The target is a bacterial DUF4387 domain-containing protein.

Target sequence: MATIYQTAKYIRSKSAGPFWFTIDIFCDGPERFAEFKNSKNIRAETFARIYGAEPDQVKLFFVPDINVIKISIPRKNPQGYRYEKDMHGGQQYTLILDVEL

Starting nanobody, numbered sequentially along the chain: QVQLQESGGGLVEAGGSLRLSCLGSGLISDLLAIGWFRQAPGKEREFVASIMKIGGRKNYADSVKGRFTISRDNAKNTVYLQMSSLKPEDTAVYYCAGAEDIFRDVWGQGTQVTVSS

Backbone model:
């Protein structure tokens, strides 16, 4: 099965205020977007496990008008997130690249 | 829209204790997260402690773990930071902040804590 890295056009992450960061997955058209929307692995539990969060703290937004999946994930405290100092969440997305759809 | 106001800051000797309060104008129980941050002169603002709405999970910076305790009293619409074993390096302006939703935060004005040796 294809991975997020293989299926997405572009992926970025950034801080969203002091308590959250977001990952945006940009798809090249509605067909690629539907692969994400229909995947059993593109769900809150998957990303919660990767980032050590509770599933009900993770929000997925499927935005078909622009073929984007937005994932909102709570930031851990500074002791567990060295990258918060580096890029304010800009490198968070690298942990999801190998997730299979 | 929630507004946050800190109180309880002041001058205290090293080894002492203080309790900071963060009072909301709207229900703080509606906030997805609420916590404390601090900024010393010439330094970036840093995380101190937080409590999440769902699950009530508390998180602490390593520098304060075991000395500071965050708590919430919904009946008083207040979040507290109990600070113990204070050190001069805890000197900072302490801010209360909350998440109204994933994309919107509110911040208080800050309260000064000064720890003398």
């Amino acid at each position: 099965m294809a991975t997020i890295y293989q299926t997405a056009k572009y992926i970025r992450s950034k801080s969203a205020g002091p308590f959250w960061f977001t990952i945006d997955i940009f798809c090249d058209g509605p067909e690629r977007f539907a692969e994400f929307k229909n995947s059993k692995n593109i769900r809150a539990e998957t990303f919660a496990r990767i980032y050590g969060a509770e599933p009900d703290q993770v929000k997925l937004f499927f935005v078909p008008d622009i073929n984007v999946i937005k994932i909102s994930i709570p930031r851990k405290n500074p002791q567990g997130y060295r990258y918060e100092k580096d890029m304010h969440g800009g490198q968070q997305y690298t942990l999801i690249l190998d997730v299979e759809l | 829209q929630v507004q946050l106001q800190e109180s309880g800051g002041g001058l205290v000797e090293a080894g002492g204790s203080l309790r900071l309060s963060c009072l909301g104008s709207g229900l703080i129980s509606d906030l997805l997260a609420i916590g404390w941050f601090r900024q010393a002169p010439g330094k970036e603002r840093e995380f101190v402690a937080s409590i999440m709405k769902i699950g009530g999970r508390k998180n602490y910076a390593d520098s304060v773990k075991g000395r500071f305790t965050i708590s919430r009293d919904n009946a008083k619409n207040t979040v507290y930071l109990q600070m113990s074993s204070l050190k001069p390096e805890d000197t900072a302006v302490y801010y209360c902040a909350g998440a109204e939703d994933i994309f919107r935060d509110v911040w208080g004005q800050g309260t000064q804590v000064t720890v003398s040796s």

All structures and binding outcomes described here are computational predictions, not measurements.

The first trial makes the mutation A97D in the nanobody's CDR3. The starting design has no reliable pose on the target, so A97 has no known partner. The predicted binding call is a loss. The variant is no easier to place, leaving no contacts to explain the cost of the added charge. The starting sequence remains the working design.

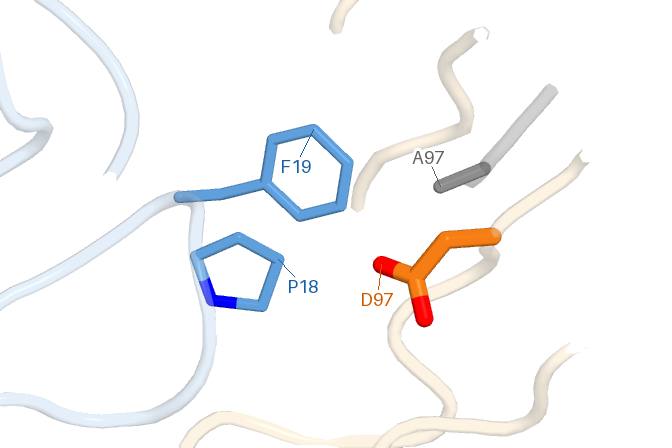
A97D beside target P18 and F19, with the old side chain in gray, the new one in orange and target residues in blue. In every panel, a dashed line is a polar contact in that particular model; only those that persist from model to model count as bonds in the text.

I34D and G35S put polar side chains at adjacent CDR1 positions, neither with an established contact. Per the model, the pair probably lowers affinity. The pose stays uncertain, the two effects cannot be separated, and both mutations are dropped.

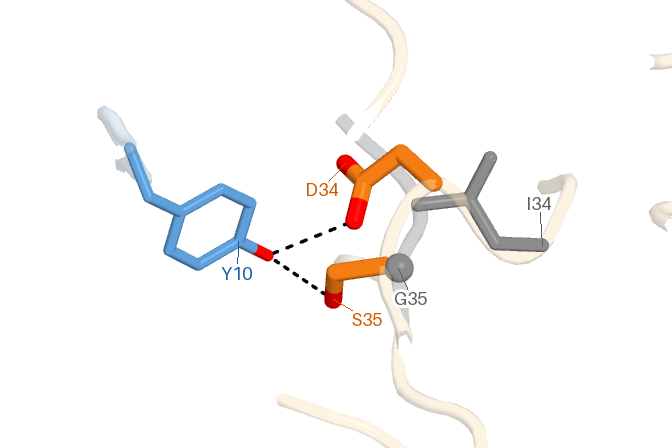
I34D and G35S with target Y10, the old binder laid onto the new pose.

S50T adds a methyl group to a CDR2 serine whose partners are likewise unknown. In its presence, predicted binding appears unaffected. The complex is still poorly defined, and serine stays.

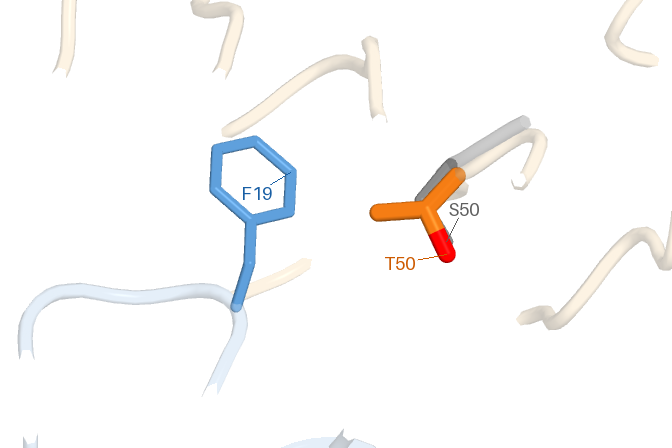
S50T with target F19.

I34L reshapes a hydrophobic CDR1 side chain, while M52K puts a positive charge into CDR2. Neither original residue can be placed against the target. Binding-wise, the variant is predicted to be impaired. No dependable pose emerges to show why, and the pair is discarded.

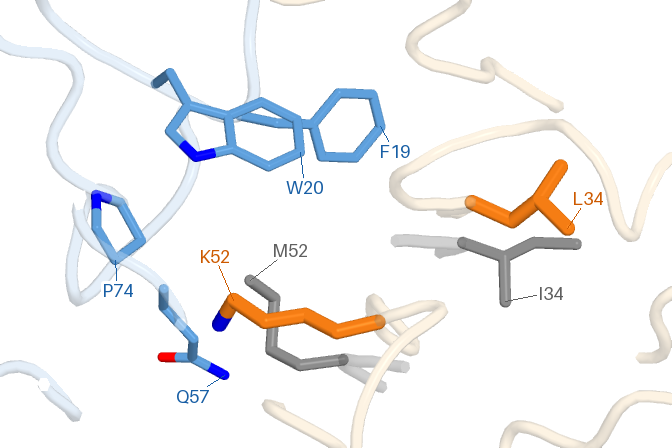
M52K and I34L with target F19, W20, Q57 and P74.

I34T in CDR1 and I54V in CDR2 shorten two isoleucines, again without known partners. With these mutations, the modelled complex seems about as tightly bound as before. Its geometry remains unsettled, and neither is kept.

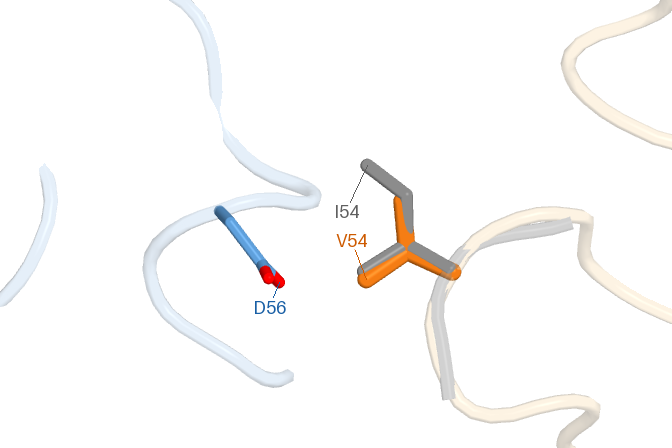
I54V with target D56.

S50V in CDR2 and D105T in CDR3 replace a hydroxyl and a carboxylate, neither with an assigned contact, by β-branched side chains. The predicted binding call is a large gain. A defined pose appears, with V50 against target F19 and P78, and T105 against target P18. These loop residues offer nonpolar rings, which plausibly suit valine and uncharged threonine better than serine and aspartate. Threonine at 50 made little difference, so branching there is apparently not enough by itself, but the credit cannot be divided between the present mutations. Both enter the working design.

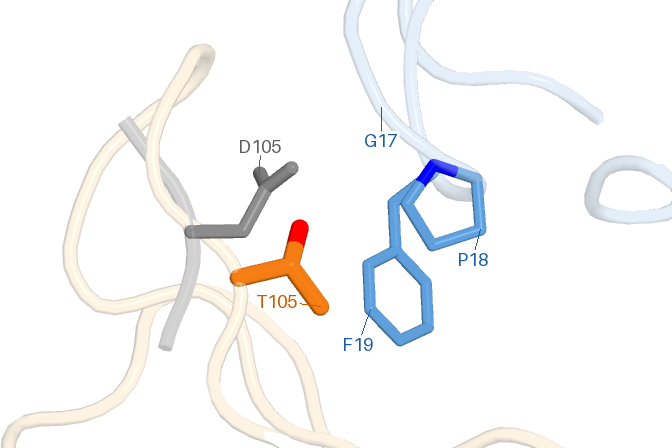
D105T with target G17, P18 and F19.

L32R changes a CDR1 leucine that rests on target W20. Per the model, it probably does little to affinity. Arginine also lies against the tryptophan, although the salt bridge from binder R57 to target E54 disappears, as does the contact of binder F103 with target T22. Arginine's hydrocarbon stem may stand in for leucine. L32 is retained.

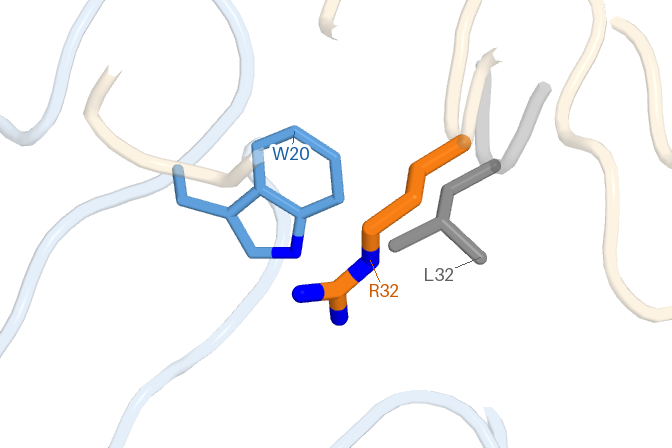
L32R with target W20.

L32E tries the opposite charge at the same contact with target W20. Predicted binding again appears unaffected, and glutamate still touches the ring. Tolerance of either charge suggests a partly exposed position where the end of the side chain can reach water. The working design is unchanged.

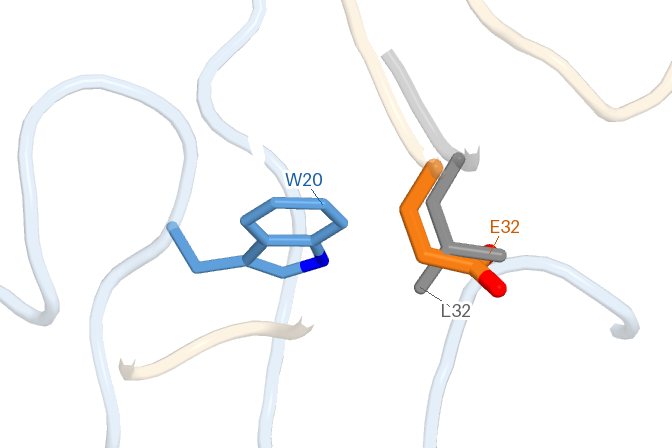
L32E with target W20.

R57L and N59S alter two polar CDR2 residues. R57 forms the salt bridge with target E54, and N59 hydrogen-bonds to target N77 and the backbone of K76. Binding-wise, the variant is predicted to be impaired. L57 only grazes target Q57, and S59 finds no lasting partner. Binder F47 also loses target N77, and V50 loses target P78. Leucine cannot pair with a carboxylate and serine is probably too short to replace the amide, though either change could dominate. Both are rejected.

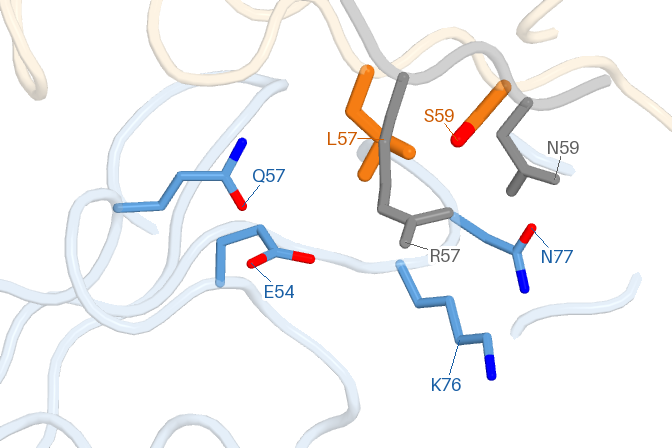
R57L and N59S with target E54, Q57, K76 and N77.

L32I rearranges the leucine on target W20, and I102V trims a CDR3 residue that touches target W20 and S72. The modelled complex seems just as tightly bound. Both replacements keep those partners, as might be expected of conservative swaps, while a backbone hydrogen bond from binder I54 to target Q57 is lost. Neither mutation is adopted.

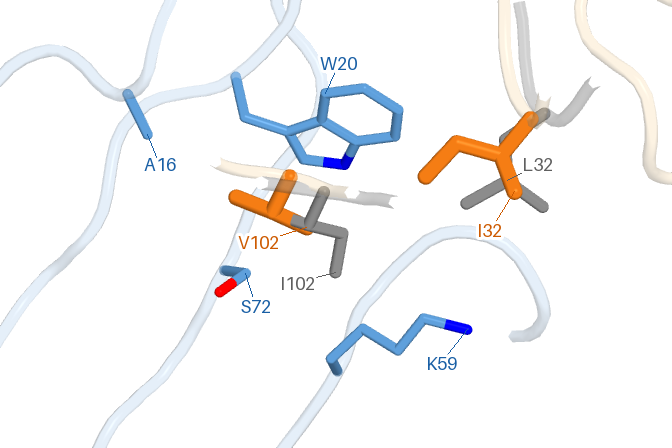
I102V and L32I with target A16, W20, K59 and S72.

L32Y and V50I enlarge the residue on target W20 and the one on target F19 and P78. The predicted binding call is a loss. The same partners remain, and binder framework residue E44 even gains a hydrogen bond to target Y83, so the contacts do not explain the result. Crowding at either position is possible, and the pair is set aside.

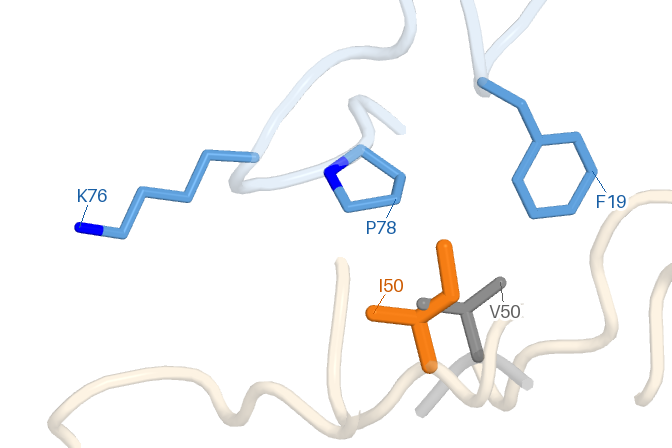
V50I with target F19, K76 and P78.

A33M lengthens a CDR1 alanine that sits against target F19 and W20. Per the model, it probably lowers affinity. Methionine keeps both partners and reaches target P74. Binder A97 and T105 gain contact with target F19, and I102 with target F61, but A99 leaves target W20 and I54 loses its packing and hydrogen bond with target Q57. The extra bulk seems to shift the surrounding loops, so new contacts come at the expense of the existing fit. Alanine stays.

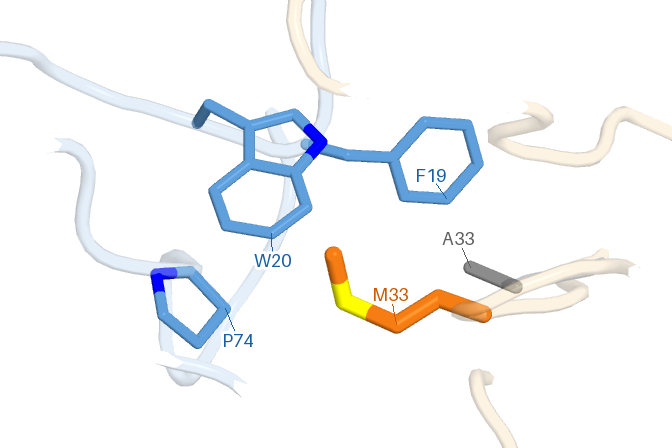
A33M with target F19, W20 and P74.

I102H puts an imidazole in place of the CDR3 isoleucine on target W20 and S72. In its presence, predicted binding appears enhanced. Histidine lies against W20, K59, F61 and S72 on the target's strands and hydrogen-bonds to S72. The backbone of binder D101 gains a hydrogen bond to target W20, and A97 meets target F19. In this model the binder gives up the V50 contact with target P78 and the hydrogen bonds from I54 to target Q57 and from N59 to target N77. A flat ring with polar nitrogens probably suits this mixture of aromatic faces and a hydroxyl better than an aliphatic group does. H102 joins the working design.

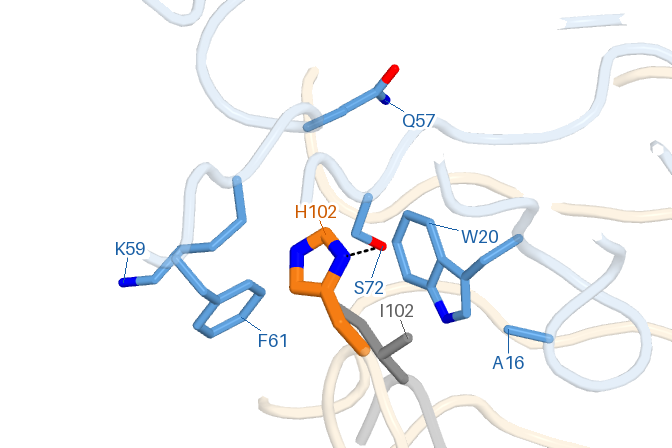
I102H with target A16, W20, Q57, K59, F61 and S72.

M52S and G56P both fall in CDR2, where M52 only brushes target Q57 and P74 and G56 has no consistent partner. Binding-wise, the variant is predicted to be improved. S52 scarcely reaches target Q57, and P56 makes no stable contact. The gains lie elsewhere: the backbone of binder L32 hydrogen-bonds to target Q57, and framework F37 meets target Q79 and G80. Shedding bulk or stiffening the loop may let the nanobody seat better, but neither mutation is tested alone. Both are carried forward.

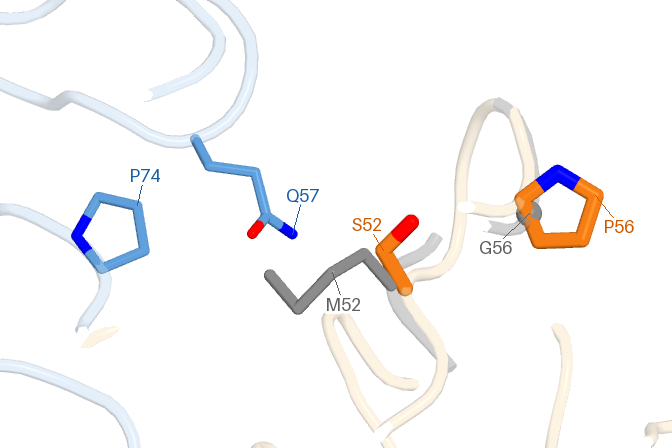
M52S and G56P with target Q57 and P74.

I34V removes a carbon from a CDR1 residue that hardly touches target F19. The modelled complex seems just as tightly bound. Valine is equally marginal, which fits a minor role at the interface, although binder T105 loses its contact with target F19. I34 is kept.

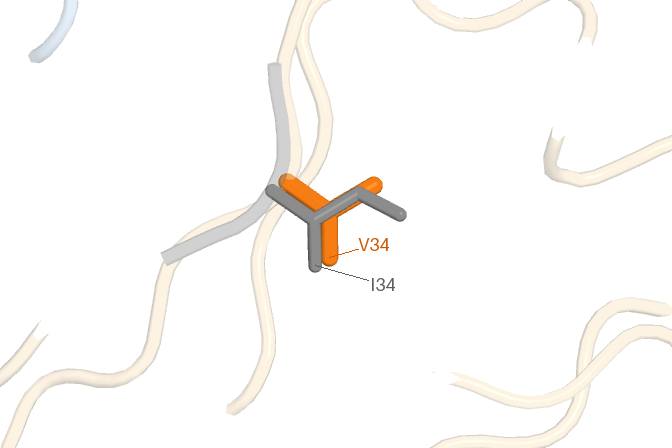
I34V, with no target residue close enough to be drawn.

N59P replaces the CDR2 asparagine that, in the current working design, hydrogen-bonds to both target N77 and the backbone of K76. The predicted binding call is a loss. Proline holds on to neither. As with R57L and N59S, binder F47 and V50 lose target N77 and P78, and here the L32 backbone bond to target Q57 also goes. New contacts from binder G55 to target Q57, and from F103 to target T22 and K70, do not compensate. The amide likely fastens this target loop against the nanobody, though proline may also distort the backbone. N59 stays.

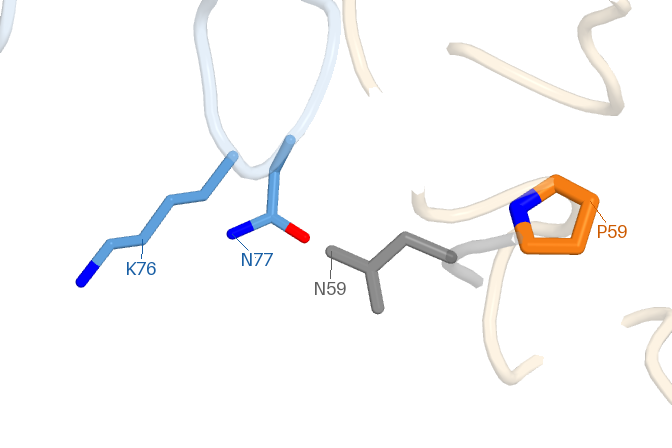
N59P with target K76 and N77.

T105I changes the CDR3 threonine lying on target P18 and F19. Per the model, it probably lowers affinity. Isoleucine touches the same rings, but the backbone hydrogen bond from binder D101 to target W20 is lost. The larger side chain may nudge CDR3 out of position, so a nonpolar patch need not reward a more hydrophobic partner. Threonine is retained.

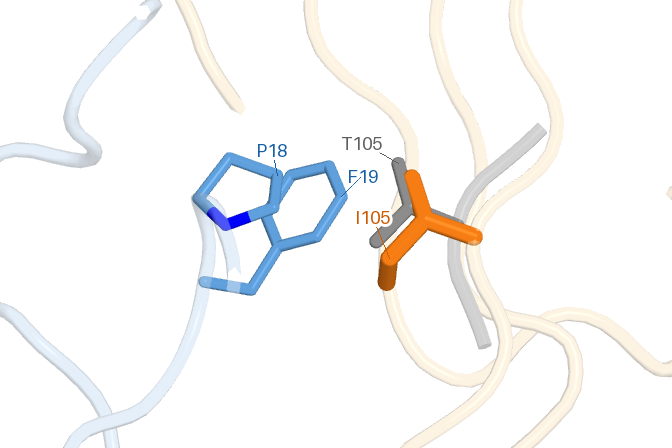
T105I with target P18 and F19.

L32M alters the CDR1 residue that touches target W20 and bonds through its backbone to target Q57, while F103R replaces a CDR3 ring resting on target F61. In their presence, predicted binding appears diminished. M32 keeps W20 but loses the hydrogen bond, R103 makes only glancing contact with F61, and binder H102 loses F61 as well. Given the earlier tolerance at 32, the lost aromatic pairing is the likelier cause, though this is not isolated. Both are dropped.

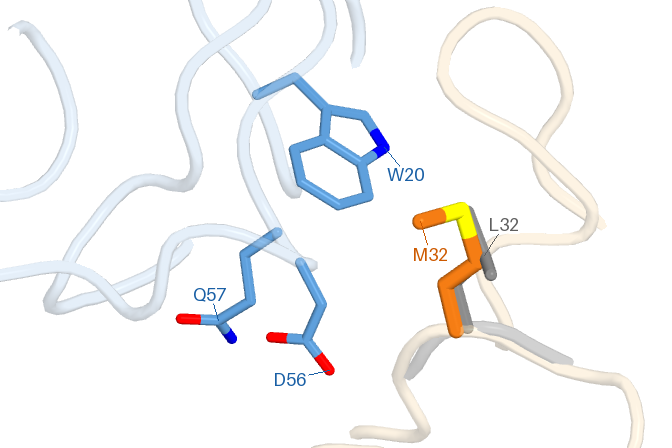
L32M with target W20, D56 and Q57.

A33L enlarges the CDR1 alanine on target F19, and F103L makes the CDR3 partner of target F61 aliphatic. Binding-wise, the variant is predicted to be impaired. L33 touches both F19 and W20, but L103 has no persistent contact, and the binder's L32 backbone lets go of target Q57. Crowding at 33 and removal of the ring at 103 each echo an earlier loss, and either could be responsible. Neither is kept.

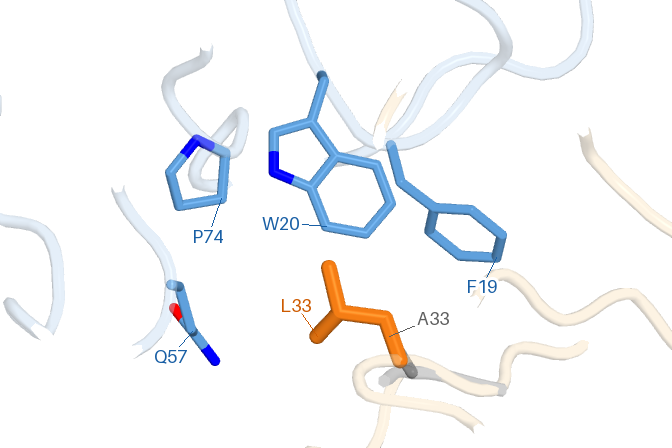
A33L with target F19, W20, Q57 and P74.

The best design overall carries S50V, M52S, G56P, I102H and D105T. It is predicted to bind far better than the start, with a moderately confident interface.

Final sequence: QVQLQESGGGLVEAGGSLRLSCLGSGLISDLLAIGWFRQAPGKEREFVAVISKIGPRKNYADSVKGRFTISRDNAKNTVYLQMSSLKPEDTAVYYCAGAEDHFRTVWGQGTQVTVSS

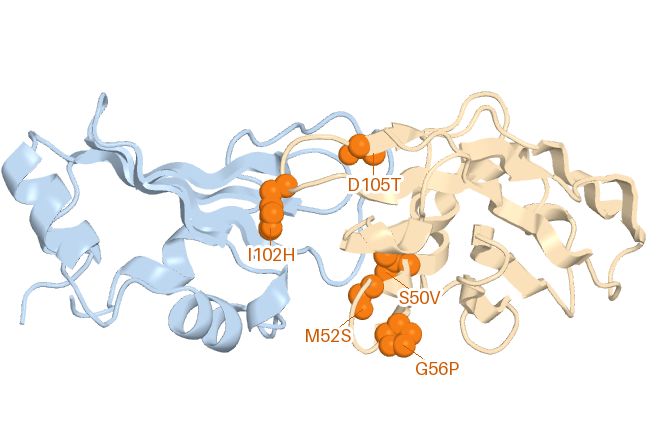
The final complex, with the target in pale blue, the nanobody in pale orange and side chains that differ from the start as orange spheres.

The predictions favor a binder that covers the target's P18, F19 and W20 with compact, uncharged side chains: alanine at 33, 97 and 99, valine at 50 and threonine at 105. Framework residues F37, R45, F47 and W107 extend that surface over target P18 and the loop from N77 to G80. Against the target's strands, the models prefer histidine at 102, able both to pack and to hydrogen-bond to S72, and appear to want an aromatic ring at 103 beside target F61. Asparagine at 59 supplies the polar link to target K76 and N77. Serine at 52 and proline at 56 are favored as a pair, probably for indirect reasons, while position 32 accepts varied chemistry against target W20.

The changes the predictions discourage are extra bulk at 33 or 105, loss of the amide at 59 and, less certainly, aspartate at 97 or loss of the ring at 103. Reaching more target residues is no assurance of tighter predicted binding when a larger side chain disturbs the fit of its neighbors.